# Designing a minibinder for a DUF4913 domain-containing protein

The target is a DUF4913 domain-containing protein from Streptomycetaceae, and the sequence used may represent a single domain. Its site spans helices and loops, mixing tryptophans with many acidic side chains and a few arginines.

Target sequence: MSAGHGEGPTLDERVRRWEWFVSEVEEGFDTTWVWEYDQDIRCRDWLHDAWPILTERIRAHYQGELDALDDRFLAATAPIRPHGAGAVANPERWWRHRYPQRVSGTRREDHLPPTWSPTPAYVEL

The binder has 63 residues, with two helices joined by a loop. At the outset it cannot be placed reliably on the target.

Starting binder sequence: MTKKQRKLLRNIRKEIDYLERYVERVASGGSDEDDENLTPARVAVTIAYLELDIEELIEELAQ

Predicted structure:
Amino acid sequence: MSAGHGEGPTLDERVRRWEWFVSEVEEGFDTTWVWEYDQDIRCRDWLHDAWPILTERIRAHYQGELDALDDRFLAATAPIRPHGAGAVANPERWWRHRYPQRVSGTRREDHLPPTWSPTPAYVEL
Amino acid sequence: MTKKQRKLLRNIRKEIDYLERYVERVASGGSDEDDENLTPARVAVTIAYLELDIEELIEELAQ
Repeated sequence: MSAGHGEGPTLDERVRRWEWFVSEVEEGFDTTWVWEYDQDIRCRDWLHDAWPILTERIRAHYQGELDALDDRFLAATAPIRPHGAGAVANPERWWRHRYPQRVSGTRREDHLPPTWSPTPAYVEL
Repeated sequence: MTKKQRKLLRNIRKEIDYLERYVERVASGGSDEDDENLTPARVAVTIAYLELDIEELIEELAQ
């Protein structure tokens, strides 16, 4: 149920999930899971939504780590090009407009989203 | 932990998380917001991958 979601472990758990996901993307996102990419990134949505309601002490505790993880994610990803005049829907949710530069797992490139262009580099893990 | 072991554990975690979401959807009477990927066919594939990943992890640890 929602046990553990309304407590301190919930925040730390979301930061660990973001860290875990960022590390995977840096090493090579597993293409077996490309259909779950949107789901994997939701931990970062939660952190964004929760951030303004945290106490100043808690924000200060995690800010450095979150900033570092975000920088690593930016370095490991490339922008998804917007479809039109360059305006990006929900620009505050910048992580949702990125895709991995490096992928691993199955060798079926035809399963990658067409918006992941140029095609990510396949790496051996 | 080796890189390969870490990869297997990530996949096992994702497979379990997926199956838990499917069970929660069924228990709650269904929701359309994520149901594109929550299908019986995908469940069957995910169970197969979970079994393979566990077997491979066991082999890795026996090495």

All structures and binding effects described here are computed predictions, not experimental observations. Each variant is made from, and compared with, the best design so far, called the incumbent. Mutations always refer to the binder.

## Helix 1 and its neighbour, helix 2

What does L9W/E15F, in helix 1, do to the starting design? Predicted binding is essentially unchanged, and the starting design stays. Binder Phe15 rests against target Trp33, a reasonable pairing of aromatic rings, while binder Trp9 finds no consistent partner. Adding large hydrophobic side chains at these positions is not enough.

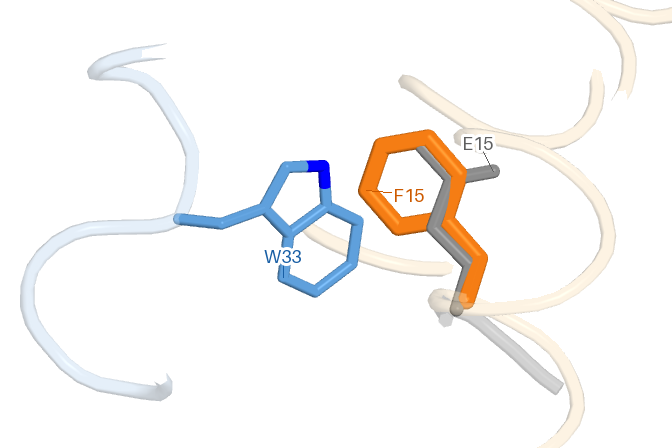
Binder mutation E15F beside target Trp33, with the old side chain in gray, the new one in orange and target residues in blue. Each close-up shows one of several predicted models, with close polar atoms joined by dashes; the text counts only contacts that most of the models share.

How does R6E/R10K, in the same helix, compare? It is inferior by the score and is set aside. One mutation reverses a charge, and the other exchanges a guanidinium group for an amine. Losing positive charge may be unhelpful near an acidic site, but neither design has a dependable placement, so contacts cannot explain the result.

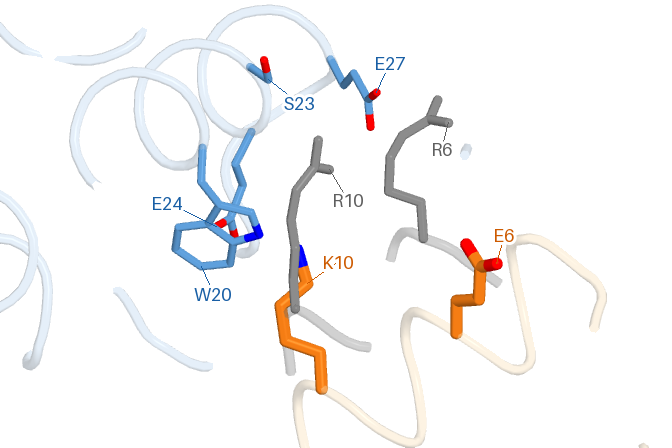
Binder mutations R6E/R10K with target Trp20, Ser23, Glu24 and Glu27.

What follows from K7Q/T46V, one mutation in each helix? The predicted effect is positive, and this variant becomes the incumbent. The binder now has a defined placement. Its Gln7 hydrogen-bonds to target Glu24 and lies against Glu24, Asp30 and Leu125, while its Val46 meets target Trp35.

Glutamine offers a neutral amide that can donate a hydrogen bond to a carboxylate, and valine replaces threonine's hydroxyl with a methyl suited to an aromatic surface. Either or both could account for the gain.

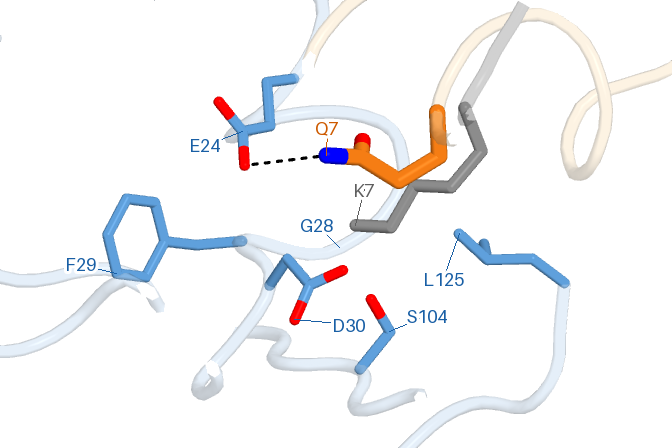
Binder mutation K7Q among target residues including Glu24, Asp30 and Leu125.

How does helix 1 respond to R6P/R21P? The pair is predicted to be severely damaging and is dropped. In the incumbent, binder Arg6 forms a salt bridge with target Glu27, and binder Arg21 pairs with target Glu36 while touching Gln39. The variant has no reliable placement. Proline removes the charges and lacks the backbone NH needed for helical hydrogen bonding, so both lost attraction and a distorted helix are plausible causes.

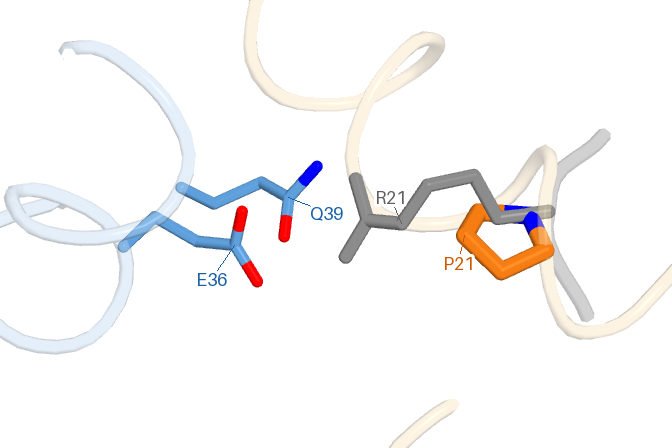
Binder mutation R21P laid onto the earlier design's pose, near target Glu36 and Gln39.

What happens with R13E/K14D, in the middle of that helix? This variant is a far poorer predicted binder. Before the change, binder Arg13 lies on target Trp20, and binder Lys14 contacts target Trp33 while forming salt bridges with Glu24 and Asp40. Afterwards the binding arrangement is uncertain. An aspartate facing those carboxylates would probably be repelled, although its effect cannot be separated from that of R13E.

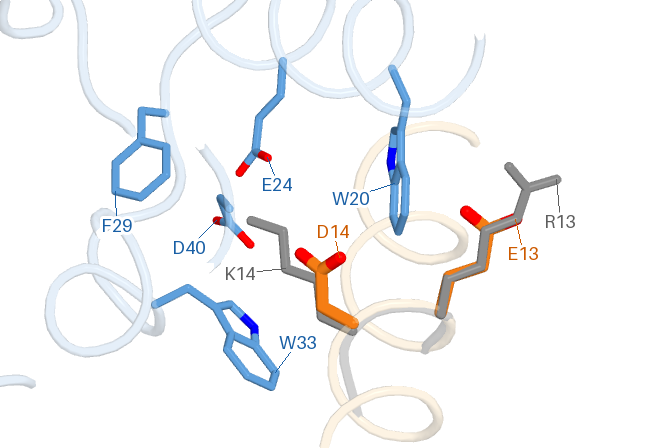
Binder mutations R13E/K14D overlaid on the earlier pose, with target Trp20, Glu24, Trp33 and Asp40.

## Position 52 of helix 2

What is the effect of L52E alone? It is predicted to improve binding and is carried forward. Binder Leu52 only grazes target Arg107, whereas Glu52 forms a salt bridge with it. Binder Glu15, on the other helix, also gains a salt bridge to that arginine. The benefit belongs to this single mutation, and the likely reason is local charge complementarity: even a largely acidic site can have a patch that calls for an acidic partner.

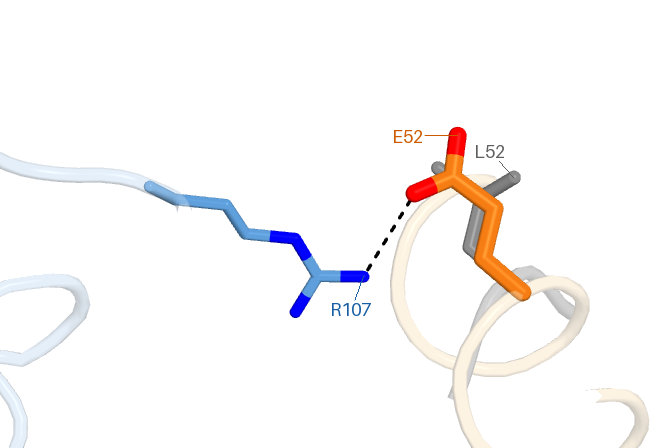
Binder mutation L52E beside target Arg107.

## Along the face of helix 1

How does Q7M fare? Its predicted effect is strongly negative, so glutamine stays. In the current incumbent, the only steady contact of binder Gln7 is with target Leu125, and Met7 keeps it. The contacts therefore leave the loss unexplained. One possibility is that a polar amide suits the nearby acidic surface better than methionine's nonpolar thioether.

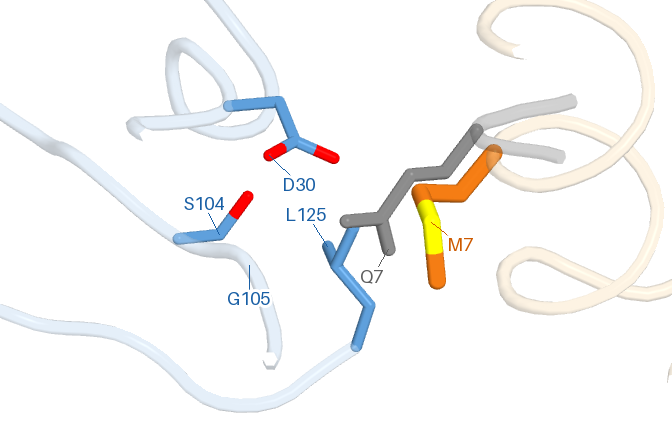
Binder mutation Q7M with target Asp30, Ser104, Gly105 and Leu125.

And what of Q7N/R13H? The pair is predicted to be tolerated, leaving the variant about level with the incumbent, which is retained. Binder Asn7 still touches target Leu125 and hydrogen-bonds to target Asp30. Binder His13 takes over arginine's contact with target Trp20. Set beside the methionine result, this suggests that an amide is useful at position 7, though opposing effects of the two mutations could be cancelling.

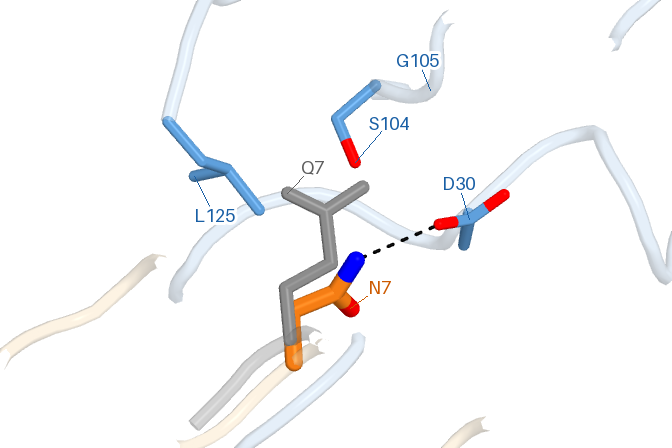
Binder mutation Q7N with target Asp30, Ser104, Gly105 and Leu125.

Where does R13F/R42K, spanning both helices, leave the design? It is superior by the score and takes over as incumbent. Binder Phe13 sits against target Trp20, as arginine did, but now offers a hydrophobic ring to the indole. In helix 2, binder Lys42 settles against target Trp35, which Arg42 only brushed. Better packing on either tryptophan could explain the gain.

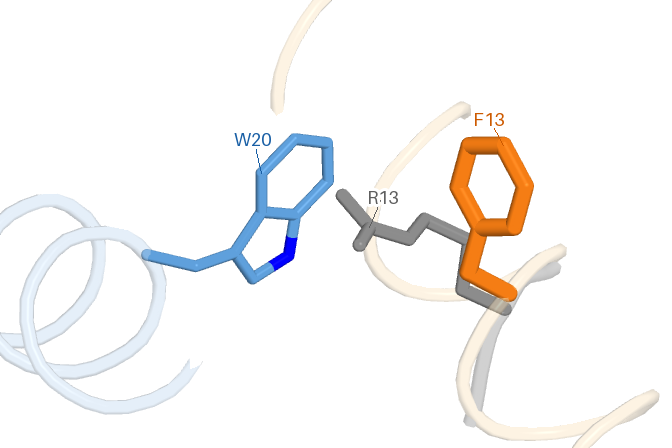
Binder mutation R13F beside target Trp20.

What comes of Y18V/R25L/E36P, covering helix 1 and the loop? The combination is predicted to be advantageous, and all three mutations are kept. Binder Val18 preserves tyrosine's contact with target Trp35 and also touches target Glu36. Elsewhere, binder Asn11 gains packing against target Trp33.

Binder positions 25 and 36 make no lasting contact before or after. The smaller valine may let the helix seat more closely, while proline may stiffen the loop, but no mutation can be credited individually.

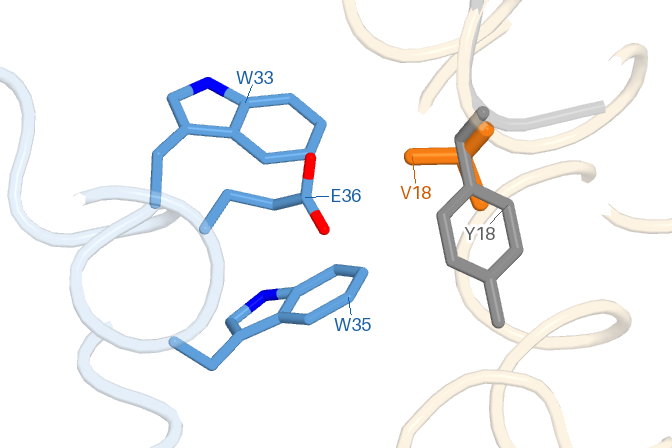
Binder mutation Y18V with target Trp33, Trp35 and Glu36.

## Polar and charged positions across the interface

What does K3A/N37G/E52L do, with changes in helix 1, the loop and helix 2? It is predicted to impair binding greatly and is discarded. In the incumbent, binder Lys3 lies against target Glu27 and Leu125, binder Asn37 against target Trp35, and binder Glu52 pairs with target Arg107. The variant cannot be positioned with confidence.

Alanine would relieve the closeness of Lys3 to the similarly charged target Arg102, but any such benefit is outweighed. Undoing L52E probably contributes, though an earlier incumbent held a defined placement with leucine there.

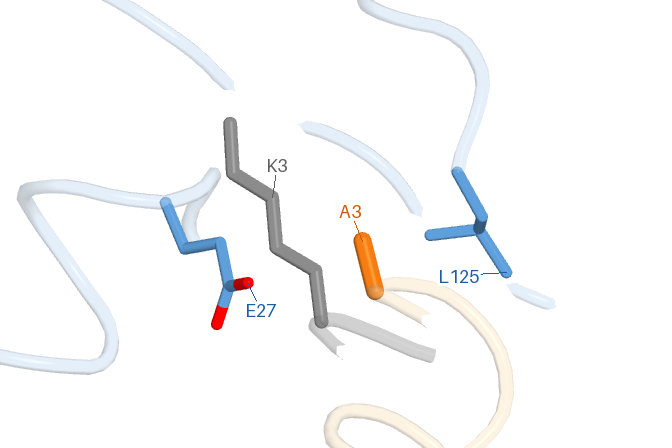
Binder mutation K3A near target Glu27 and Leu125.

How does Q7K/N11T/V18Y, which restores two starting residues in helix 1, compare? It is far inferior by the score. Binder Gln7, which in this incumbent hydrogen-bonds to target Glu24, gives way to a lysine that pairs with target Glu27 and still touches Leu125. Binder Asn11 hydrogen-bonds to target Asp30 and Trp33, but Thr11 scarcely reaches them. Binder Tyr18 keeps valine's partners.

Elsewhere, binder Lys4 loses target Leu125, and binder Arg10 loses its hydrogen bond to target Ser23 and its packing on Glu24. Binder Asn37 gains a hydrogen bond to the backbone of target Trp35, and binder Val46 reaches target Trp33. These additions apparently cannot offset the disturbed polar network along helix 1.

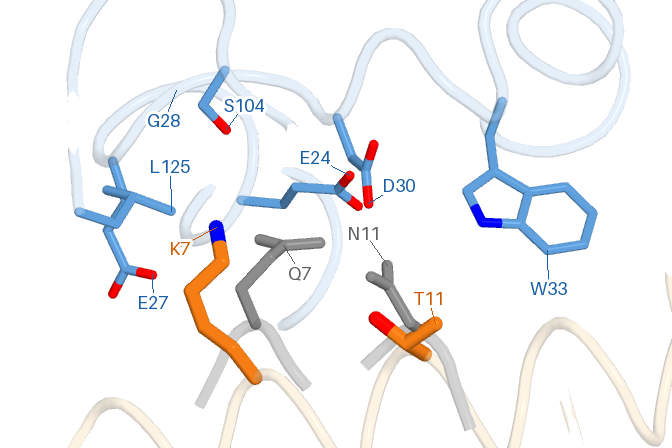
Binder mutations Q7K/N11T among target residues including Glu24, Glu27, Asp30, Trp33 and Leu125.

What is predicted for E15M/R21V, also in helix 1? The predicted effect is large and negative. Binder Met15 maintains contact with target Trp33 but cannot reproduce glutamate's salt bridge to target Arg107. Binder Val21 loses both arginine's salt bridge to target Glu36 and its contact with Gln39. Each mutation removes a charge pair, and the remaining hydrophobic contact seems a poor substitute.

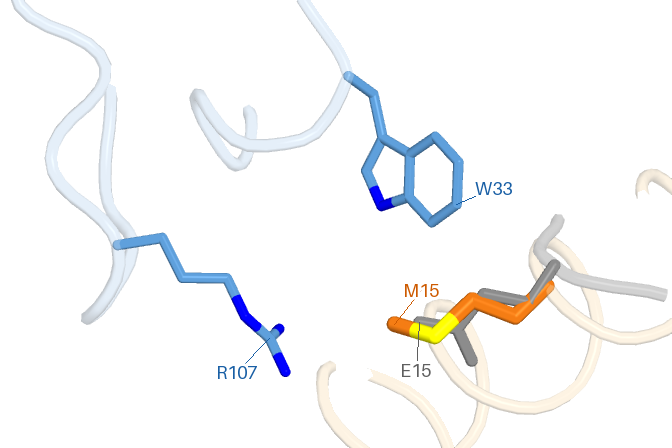
Binder mutation E15M with target Trp33 and Arg107.

How does helix 2 take K42M/Y49F? The result is a much poorer predicted binder. Binder Met42 still rests on target Trp35. Binder Tyr49, however, lies against target Thr32 and Arg107 and hydrogen-bonds to Glu109, and Phe49 sustains none of these contacts. The tyrosine hydroxyl may hold the ring in place, although the lost charge at position 42 could matter too.

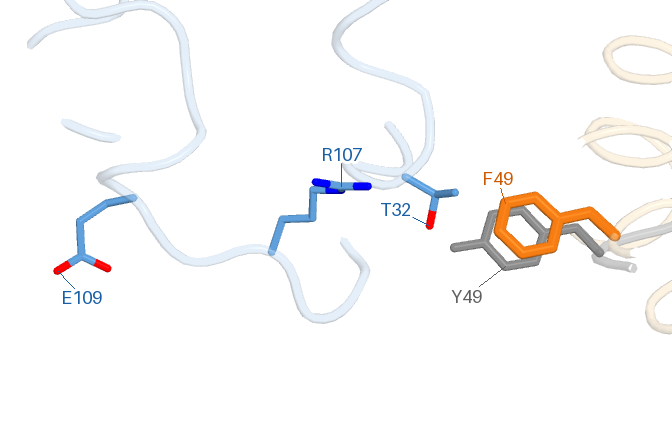
Binder mutation Y49F with target Thr32, Arg107 and Glu109.

What happens when helix 1 carries K3Y/N11V/F13Q? This set is predicted to be highly damaging. Binder Tyr3 stays against target Glu27 and hydrogen-bonds to it, but gives up lysine's contact with Leu125. Binder Val11 lacks asparagine's hydrogen bonds and only skims target Trp33. Binder Gln13 leaves target Trp20 for a glancing contact with target Arg17.

Binder Lys4 and Gln7 also lose target Leu125 and Glu24, respectively, while binder Val46 gains target Trp33. Replacing Asn11 again accompanies a large loss, which suggests its amide matters, though neither variant isolates it.

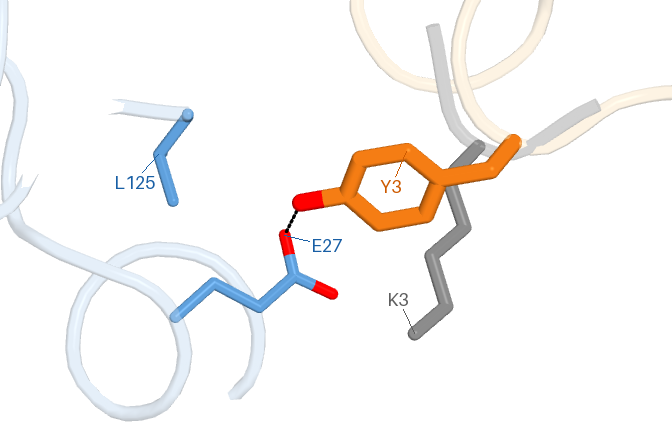
Binder mutation K3Y near target Glu27 and Leu125, with the old binder laid onto the new pose.

What does D17S/E52K, one mutation per helix, bring? It is predicted to impair binding sharply. Binder Ser17 removes a negative charge close to target Glu36 but makes no regular contact itself. Binder Lys52 loses the salt bridge to target Arg107 and finds no other partner. Given the earlier benefit of L52E, the charge reversal near that arginine is the likelier cause.

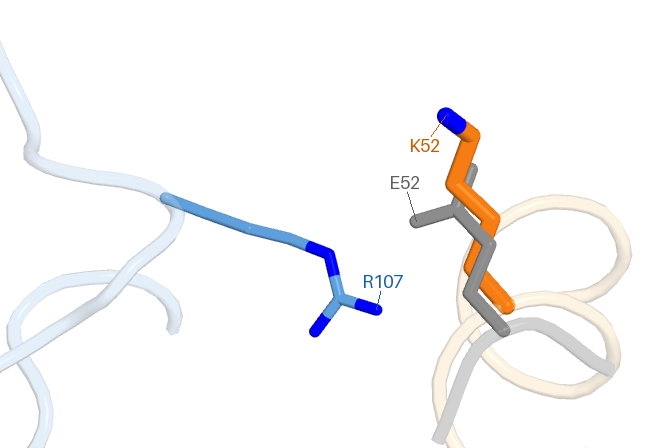
Binder mutation E52K beside target Arg107.

## The loop and its flanking helices

What is the consequence of P40A, near the start of helix 2? The variant is far inferior by the score, and proline stays. Neither residue has a persistent target contact, yet the binder shifts. Its Val18 gains packing on target Trp33, its Arg21 a salt bridge to target Asp40, and its Tyr22 a hydrogen bond to target Glu36. Meanwhile, binder Lys3 and Arg6 lose their respective packing and salt bridge with target Glu27, and binder Lys4 leaves target Leu125. Proline may act indirectly, by constraining the backbone where the loop enters the helix.

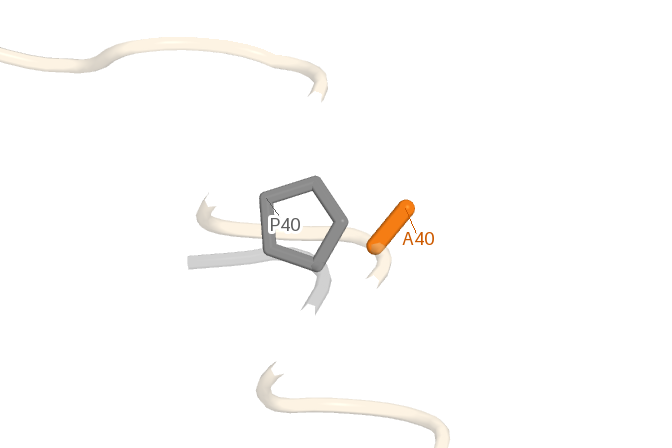
Binder mutation P40A, with the old binder laid onto the new pose and no target residue close enough to draw.

How does K14F/E52N, affecting both helices, turn out? Its predicted effect is strongly negative. The incumbent's Lys14 pairs with target Glu24 and Asp40 and leans on Trp33, while its Glu52 pairs with target Arg107. No trustworthy arrangement emerges for the variant. Phenylalanine could in principle pack against tryptophan, but neither new residue can form a salt bridge, which plausibly explains the loss.

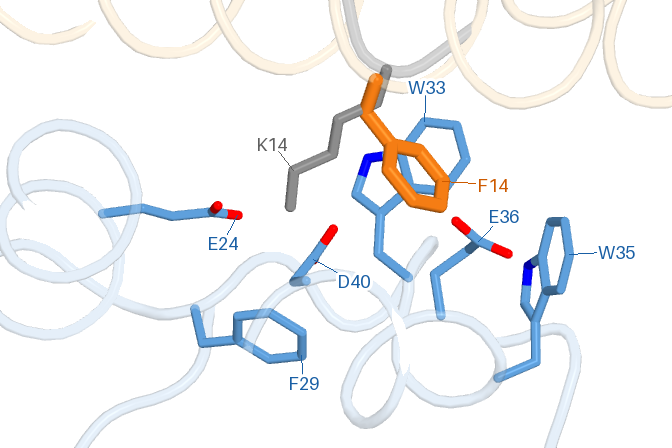
Binder mutation K14F overlaid on the earlier pose, among target residues including Glu24, Trp33 and Asp40.

What about N37M/D53Q, in the loop and helix 2? This is a far poorer predicted binder, and the incumbent stands. Binder Asn37 normally touches target Trp35, and binder Asp53 forms a salt bridge with target Arg107. With both replaced, the binder's position becomes uncertain. Weaker attraction to the arginine, an altered loop or both may be responsible.

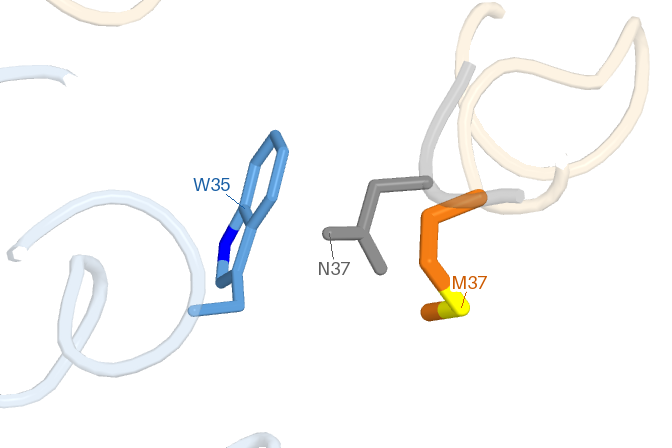
Binder mutation N37M laid onto the earlier design's pose, beside target Trp35.

## The interface as a whole

The best design carries K7Q/R13F/Y18V/R25L/E36P/R42K/T46V/L52E. It is a far better predicted binder than the starting design, and its interface is modelled with confidence.

Final binder sequence: MTKKQRQLLRNIFKEIDVLERYVELVASGGSDEDDPNLTPAKVAVVIAYLEEDIEELIEELAQ

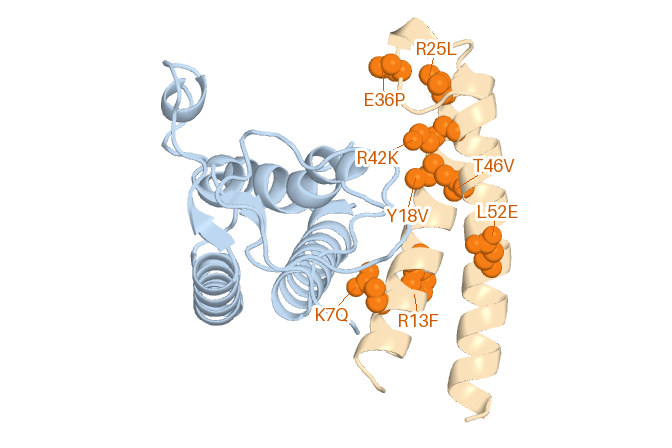
The whole final complex, with the target in pale blue, the binder in pale orange and side chains that differ from the start as orange spheres.

The predictions favor a helix 1 that presents positive charge to the target's acidic surface: binder Arg6 and Arg10 to target Glu27, binder Lys14 to target Glu24 and Asp40, and binder Arg21 to target Glu36. Between these they favor amides, with binder Gln7 (or perhaps asparagine) near target Glu24 and Asp30, and binder Asn11 hydrogen-bonding to target Asp30 and Trp33.

The tryptophans call for packing partners. Binder Phe13 offers an aromatic ring to target Trp20, while binder Val18, Asn37 and Lys42 gather around target Trp35. At target Arg107 the preferred charge is negative, supplied by binder Glu15, Glu52 and Asp53. Alongside them, binder Tyr49 provides a ring for packing and a hydroxyl for target Glu109.

The predictions argue against reversing or neutralizing these charge pairs, putting prolines within helix 1, placing methionine at position 7, or trading hydrogen-bonding groups for nonpolar ones, although much of that evidence comes from combined mutations. They also favor keeping binder Pro40, which appears to support the interface without being part of it.